Biochemist: The target is an IDEAL domain-containing protein from Bacillaceae, possibly a single domain of it: MKGMVMMNSSGWVRGYMSKSYSGEDFLIHVGTTIERQLKEWDEGYEVNIMKFRDYVFVVKKGDRYYEMKLAEKEVEMLKDKSPYSLDRRIWVELERQVIQFLEGYGNYVGRVL

The starting design is an 87-residue minibinder: RTVVERLMAAESPAVVIAVLMSVLRGVPKGEVVEALVEVFYEEEIKELLEMTEAQVEFSKGNKRKHRGYKRARDVLKRALKIARANS

A model of the two together, with the target as the first chain:
């Protein structure tokens, strides 16, 4: 079963979320989406989002861990900018630190990469 | 790699907590407690526990992550008790 058409439909839902969710809840949703996509490529991926002064996004790839920080203001700005701006910011950092991208499944990868 | 080695390789408190999230899915709590006591001093365990307590609250909207942070909190509490008894 291909879920690609349903993922296209979810673009409207993402727009609603970016307008309605807090920055914190929106980041959690984005992180969950990213973890799900990473696990489709390799089940050894995990994502943990923590909040201290700034948000800390920790990506596990096998036995290696990668950390990125996101300021609260940056999350709010990216959330307000467009539905997928926050996703793109995180994927740029993941590309730099962690991964060479593989063929993605569904429209999510096309919207953020 | 052993739990001890994975904890020693962690470059930040956030990564230590992420390591705990991972290892506690398969490694018995007692072994993780022993590793924490071996790698960290009391003050470091106290800091990790405080940070993890905050993450337990932060993660309430995600059942799987929330359970993971609660397990991490449990082993850190046990490790702190042991570290205090040894000092």
């Amino acid at each position: 079963m291909k879920g690609m058409v349903m993922m296209n439909s979810s673009g409207w839902v993402r727009g609603y979320m970016s307008k309605s969710y807090s920055g914190e809840d929106f980041l959690i949703h984005v992180g969950t989406t990213i973890e799900r996509q990473l696990k489709e490529w390799d089940e050894g991926y995990e994502v943990n989002i923590m909040k201290f002064r700034d948000y800390v996004f920790v990506v596990k790839k096998g036995d290696r861990y990668y950390e990125m920080k996101l300021a609260e203001k940056e999350v709010e700005m990216l959330k307000d900018k467009s539905p997928y701006s926050l996703d793109r910011r995180i994927w740029v950092e993941l590309e730099r630190q962690v991964i060479q991208f593989l063929e993605g499944y569904g429209n999510y990868v096309g919207r953020v990469l | 790699r052993t739990v001890v080695e994975r904890l020693m390789a962690a470059e930040s408190p956030a990564v230590v907590i992420a390591v705990l999230m991972s290892v506690l899915r398969g490694v018995p709590k007692g072994e993780v407690v022993e590793a924490l006591v071996e790698v960290f001093y009391e003050e470091e365990i106290k800091e990790l526990l405080e940070m993890t307590e905050a993450q337990v609250e932060f993660s309430k909207g995600n059942k799987r992550k929330h359970r993971g942070y609660k397990r991490a909190r449990d082993v850190l509490k046990r490790a702190l008790k042991i570290a205090r008894a040894n000092s």

Where do they meet?

Structural biologist: The site spans target strands carrying E46 to K51, Y55, V56, V58, K60, Y65 and E67, with loop residues F52 and D63 and helical residues E24, I28, E35 and K39. Binder helix 2 lies against the strands, while helices 4 and 5 also reach the helical side. All the structures and effects we discuss are computed from predictions of the interface, not measured. Each mutant is made from, and compared with, the best design so far, which we call the reference.

Biochemist: What does L20A do?

Structural biologist: It comes out behind in the prediction. Neither side chain at this helix 2 position keeps contact with the target, but binder M21 loses its packing on target N48, and binder R25 ends up near the similarly charged target K60. Leucine may support the binder's own fold.

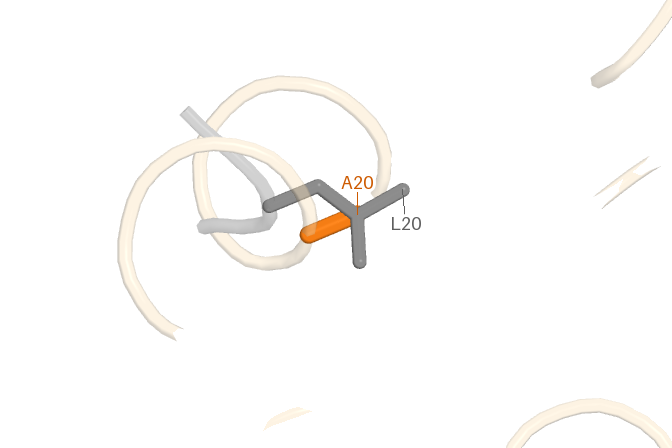
L20A, with no target residue near enough to draw; close-ups show old side chains in gray, new ones in orange and target residues in blue. These views use one predicted model apiece and draw its polar contacts as dashes; the discussion ignores those that don't recur across predictions.

Biochemist: And I17Y+Q55R?

Structural biologist: The predicted effect is strongly negative. In the reference, I17 on helix 2 rests against target M50, while Q55 on helix 4 contacts target M50 and F52 and hydrogen-bonds to the backbone of target K51. The mutant cannot be placed reliably. Larger side chains may crowd this patch, though the pair doesn't separate their effects.

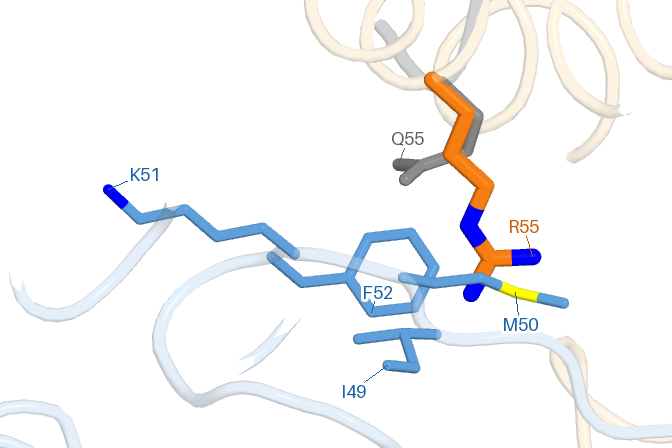
Q55R, overlaid on the reference pose, with target I49, M50, K51 and F52.

Biochemist: How does A14T fare?

Structural biologist: It comes out about level. Alanine on helix 2 only grazes the target, whereas threonine nestles against target M50, F52 and V56 and hydrogen-bonds to target E67. Elsewhere, binder R64 loses its salt bridge to target E35, perhaps offsetting the gain.

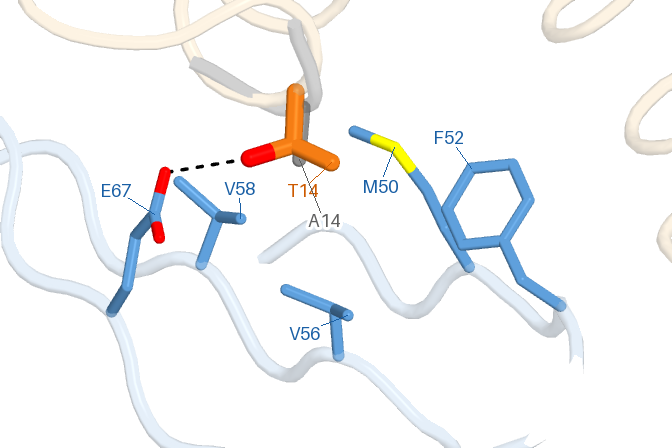
A14T among target M50, F52, V56, V58 and E67.

Biochemist: What about M51K, on helix 4?

Structural biologist: It is expected to help, and this mutant becomes the reference. Both methionine and lysine lie against target F52, so the contacts don't explain the gain. Lysine's long hydrocarbon stem may preserve the packing while its charged tip is better suited to water.

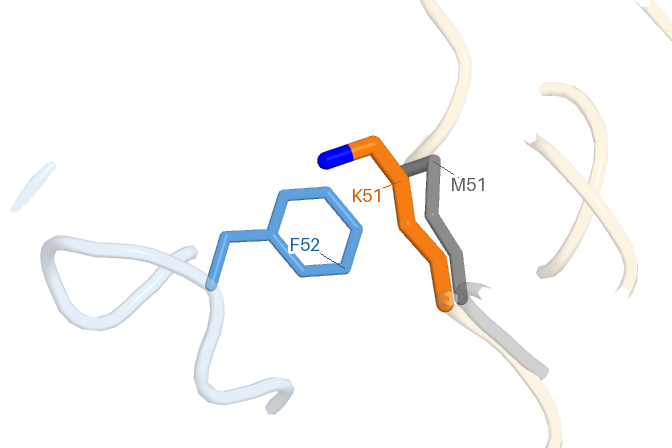
M51K beside target F52.

Biochemist: What happens with A14L+R64K?

Structural biologist: That pair is expected to hurt. Binder A14 now contacts target F52 and V56, and leucine adds target M50. On helix 5, replacing R64 removes the salt bridge to target E35, and the shorter lysine finds no lasting partner. That loss could matter, but neither mutation is isolated here.

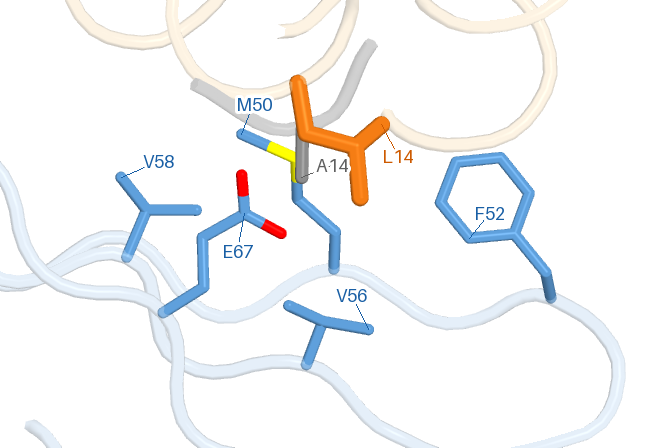
A14L with target M50, F52, V56, V58 and E67.

Biochemist: And A14L+K65H?

Structural biologist: The prediction is essentially unchanged, so the reference stays. Leucine again reaches target M50. On helix 5, K65 has a salt bridge to target E35 and hydrogen bonds to target N48 and the V47 backbone. Histidine instead leans on target N48 and I49 and bonds to the I49 backbone, apparently a workable exchange in this pairing.

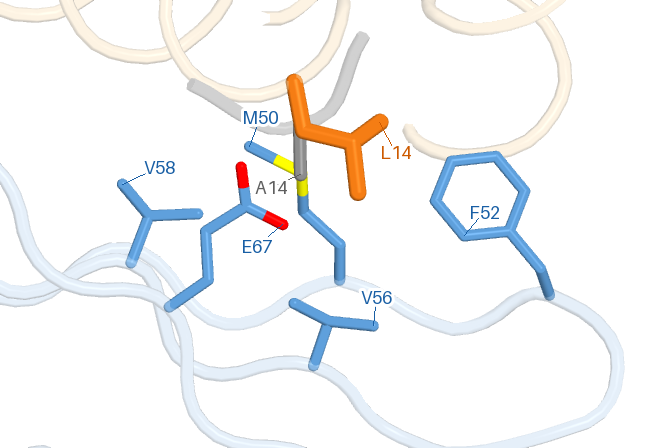
A14L facing target M50, F52, V56, V58 and E67.

Biochemist: How about R6K+M21T?

Structural biologist: It comes out ahead in the prediction, and both mutations join M51K in the reference. R6 on helix 1 hydrogen-bonds to target Y65 but sits near the positive target K60; lysine instead forms a salt bridge with target D63. Binder position 21 only brushes target N48 either way. Binder Q55 gains a hydrogen bond to the target I49 backbone, and binder Y69 replaces K65 in bonding to target N48. Better charge pairing is a plausible reason, although the credit belongs to the pair.

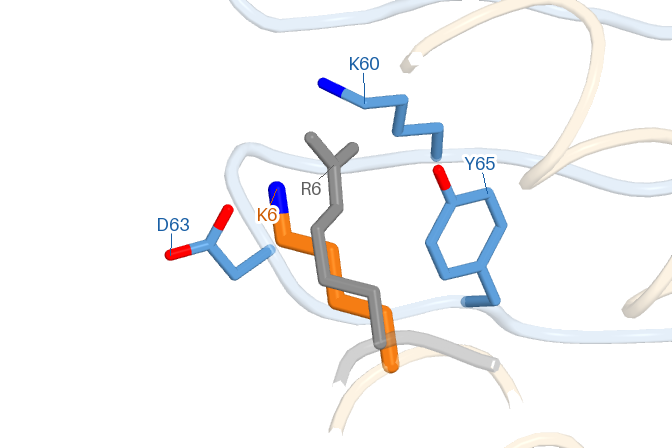
R6K near target K60, D63 and Y65.

Biochemist: What does F58E do?

Structural biologist: Its predicted effect is negative. F58 on helix 4 spreads its ring across target E24, I28, I49, K51 and Y55, between helix and strands. Glutamate gives up that packing and brings a negative charge close to target E24. Both changes probably contribute.

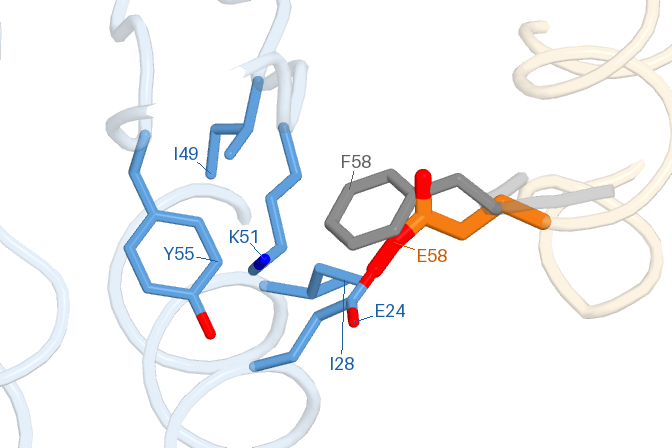
F58E with target E24, I28, I49, K51 and Y55.

Biochemist: And S22A+F58L?

Structural biologist: This mutant falls far behind in the prediction. Binder position 22, on helix 2, loses its contact with target K60, leucine keeps none of the phenylalanine's contacts, and the binder shifts on the target. Trimming two separate supports may unseat it, but I can't apportion the effect.

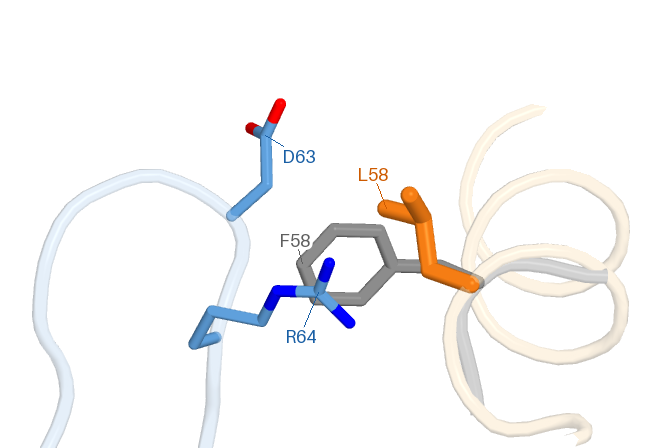
F58L, with the old binder overlaid on the new pose, near target D63 and R64.

Biochemist: Where does A18G+K65F land?

Structural biologist: About even with the reference, and it isn't kept. On helix 2, glycine loosens the contact A18 makes with target Y65. Binder K65 now has salt bridges to target E35 and E46, plus its backbone bond to target V47; phenylalanine trades these for packing against target T32, N48 and I49. Binder R64 picks up target E35, which may help compensate.

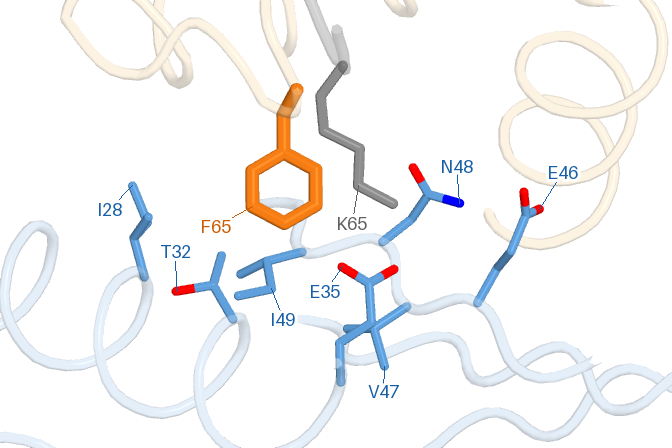
K65F among target T32, E35, E46, V47, N48 and I49.

Biochemist: What about A14L+I17R?

Structural biologist: It is expected to hurt badly. The reference has binder A14 against target F52 and V56, and binder I17 against target M50, but the mutant has no dependable placement. Since the other A14L mutants keep their place, I suspect the arginine, which would put a charge on a nonpolar patch.

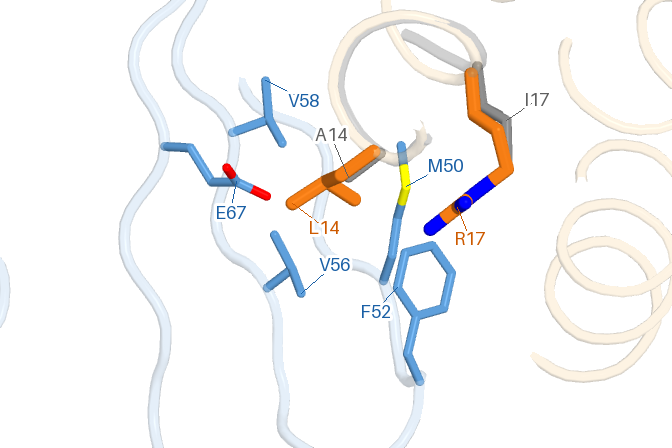
A14L+I17R, overlaid on the reference pose, with target M50, F52, V56, V58 and E67.

Biochemist: How does F58R compare?

Structural biologist: It makes little predicted difference, so F58 stays. Arginine loses the ring's contacts with target I28, I49 and Y55, but still lies along target K51 and forms a salt bridge with target E24. That attraction may repay the lost packing, which glutamate's charge could not do.

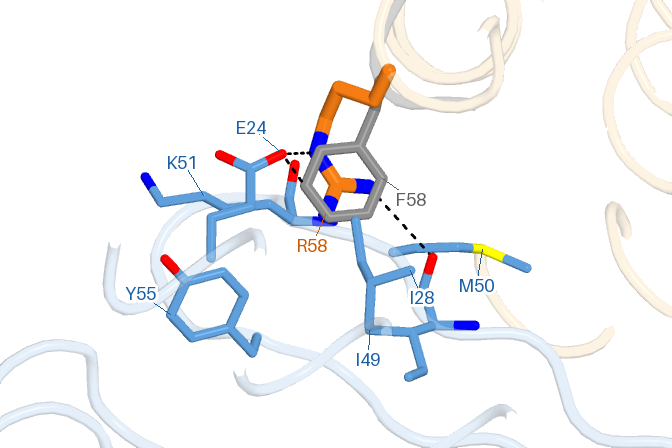
F58R with target E24, I28, I49, M50, K51 and Y55.

Biochemist: And R25E+A83V?

Structural biologist: The predicted effect is positive, and both mutations enter the reference. R25 on helix 2 has a salt bridge to target E46, whereas glutamate makes no persistent contact. Binder R64 takes over target E46, although it also nears the positive target K39. Position 83 on helix 5 has no stable target contact before or after. The contacts don't clearly explain the gain, which could reflect rearranged charges or a change within the binder.

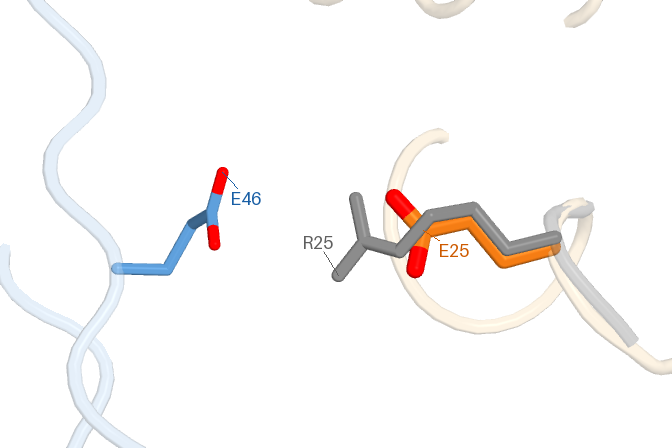
R25E beside target E46.

Biochemist: What does A18L do?

Structural biologist: It comes out behind in the prediction. Alanine contacts target Y65, and leucine extends to target N48, M50 and V58 as well. However, binder S22 leaves target K60, and binder Q55 loses its bond to the target I49 backbone. The added bulk may wedge neighbouring parts of the interface apart, so more contact at one position need not mean a better fit.

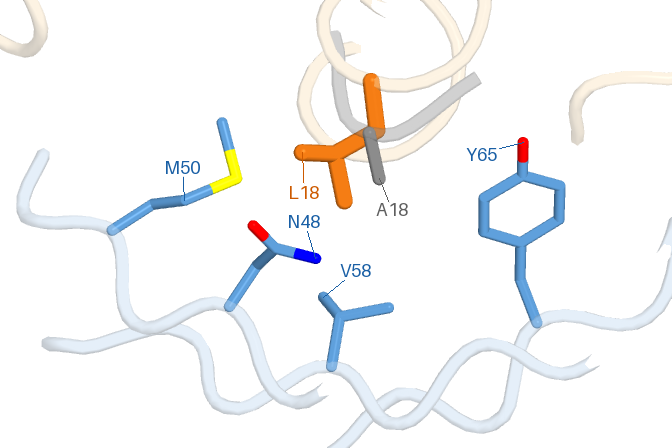
A18L among target N48, M50, V58 and Y65.

Biochemist: How about V15G+Q55R?

Structural biologist: A large negative effect is predicted. In the reference, binder V15 rests on target Y65, while Q55 contacts target M50 and bonds to the backbone of target I49 and K51. No trustworthy arrangement emerges for the mutant. Glycine removes packing and can destabilize a helix, and arginine may not reproduce glutamine's bonding geometry. Both mutants containing Q55R fall far behind, though neither isolates it.

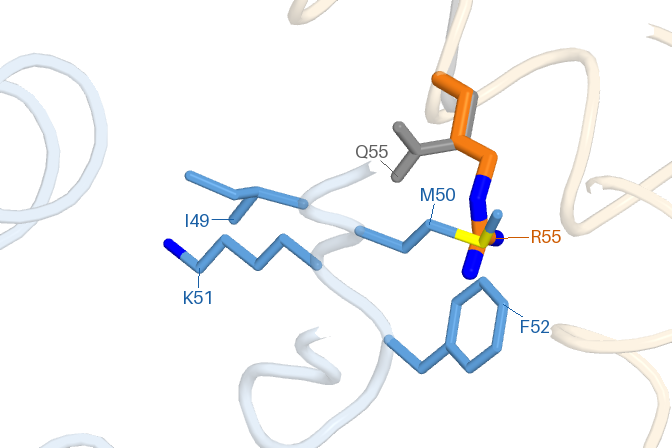
Q55R, superimposed on the reference pose, beside target I49, M50, K51 and F52.

Biochemist: What happens with F58Y?

Structural biologist: It comes out far behind in the prediction. Tyrosine keeps the contacts with target E24, I28 and I49 but loses target K51 and Y55, and binder E25 approaches the negative target E46. Perhaps the rigid ring must move to accommodate its hydroxyl, whereas flexible arginine can bend toward a partner. The contacts only partly explain so large a drop.

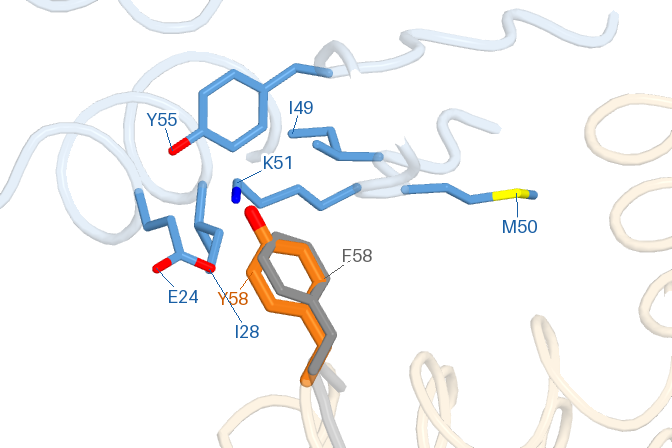
F58Y with target E24, I28, I49, M50, K51 and Y55.

Biochemist: And F58R+K65Q?

Structural biologist: The predicted effect is roughly neutral, leaving the reference in place. Arginine again pairs with target E24, though close to the positive target K51. Glutamine gives up lysine's salt bridges, but bonds to the backbone of target V47 and I49 and lies against target N48. A charge at binder position 65 seems dispensable when other contacts hold that strand.

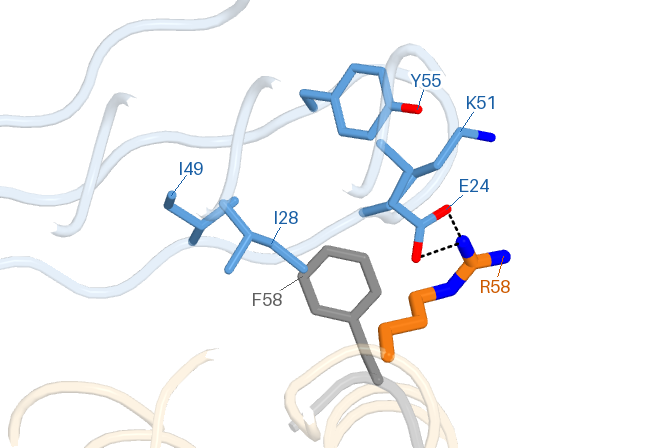
F58R among target E24, I28, I49, K51 and Y55.

Biochemist: What about S12K?

Structural biologist: It is expected to hurt. In the loop before helix 2, serine's hydrogen bond to target E67 becomes a lysine salt bridge. Meanwhile, binder Q55 loses its bond to the target I49 backbone, and binder E25 nears target E46. A salt bridge made by a flexible side chain may be worth too little to cover those changes.

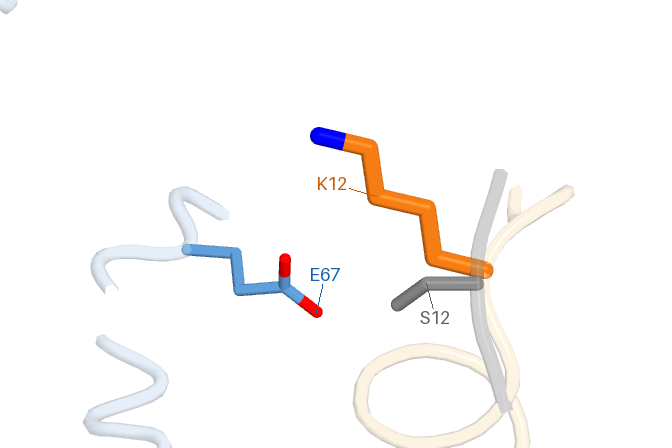
S12K beside target E67.

Biochemist: How does I17H fare?

Structural biologist: Its predicted effect is strongly negative. Histidine contacts target M50 just as isoleucine does, so the contacts alone don't account for it. A flat, polar ring probably suits methionine less well here than a branched hydrocarbon. That fits the large losses in the pairs containing I17Y and I17R.

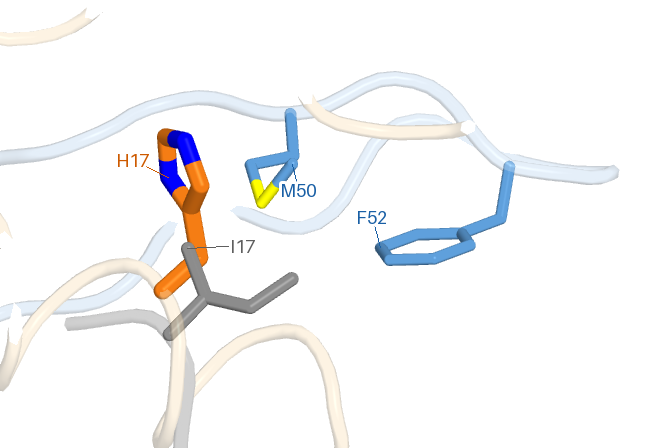
I17H near target M50 and F52.

Biochemist: Which design is best overall?

Structural biologist: The one carrying R6K+M21T+R25E+M51K+A83V. It comes out far ahead of the start in the prediction, with a confidently modelled interface. Its sequence is: RTVVEKLMAAESPAVVIAVLTSVLEGVPKGEVVEALVEVFYEEEIKELLEKTEAQVEFSKGNKRKHRGYKRARDVLKRALKIVRANS

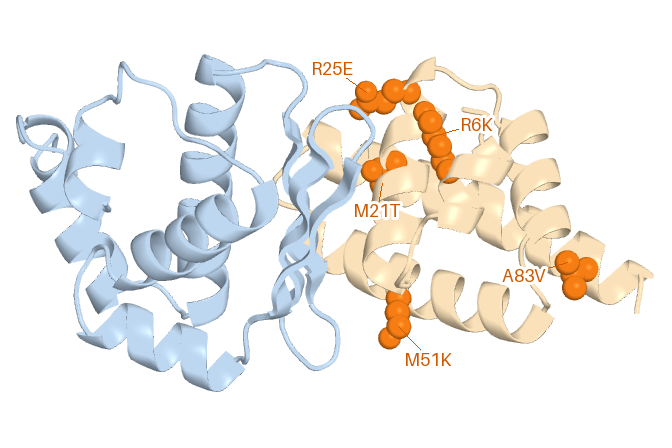
The final complex, with the target in pale blue, the binder in pale orange and side chains changed from the start as orange spheres.

Biochemist: So what does this target want from a binder?

Structural biologist: The predictions favor compact, nonpolar side chains along helix 2: binder I17 on target M50, binder A14 on target F52 and V56, and binder V15, A18 and V19 around target Y65. Position 14 tolerates threonine. Small polar residues flank that patch, with binder S12 bonding to target E67 and binder S22 against target K60.

On helix 4, they favor lysine at 51 beside target F52, glutamine at 55 bonding to the target's strand backbone, and phenylalanine at 58, where arginine does about as well. On helix 5, binder R64 and K65 meet the acidic patch of target E35 and E46, and binder Y69 bonds to target N48. Histidine, phenylalanine and glutamine at 65 each come out level in paired mutants. R6K+M21T and R25E+A83V are favored as pairs, possibly through better arranged charges.

The predictions argue against polar or aromatic replacements at binder position 17, leucine at 18, lysine at 12, alanine at 20, and glutamate or tyrosine at 58. V15G, S22A, Q55R, F58L and R64K are suspect, though seen only in pairs. Overall, they favor preserving the close fit around target M50 and its strand over simply adding contacts.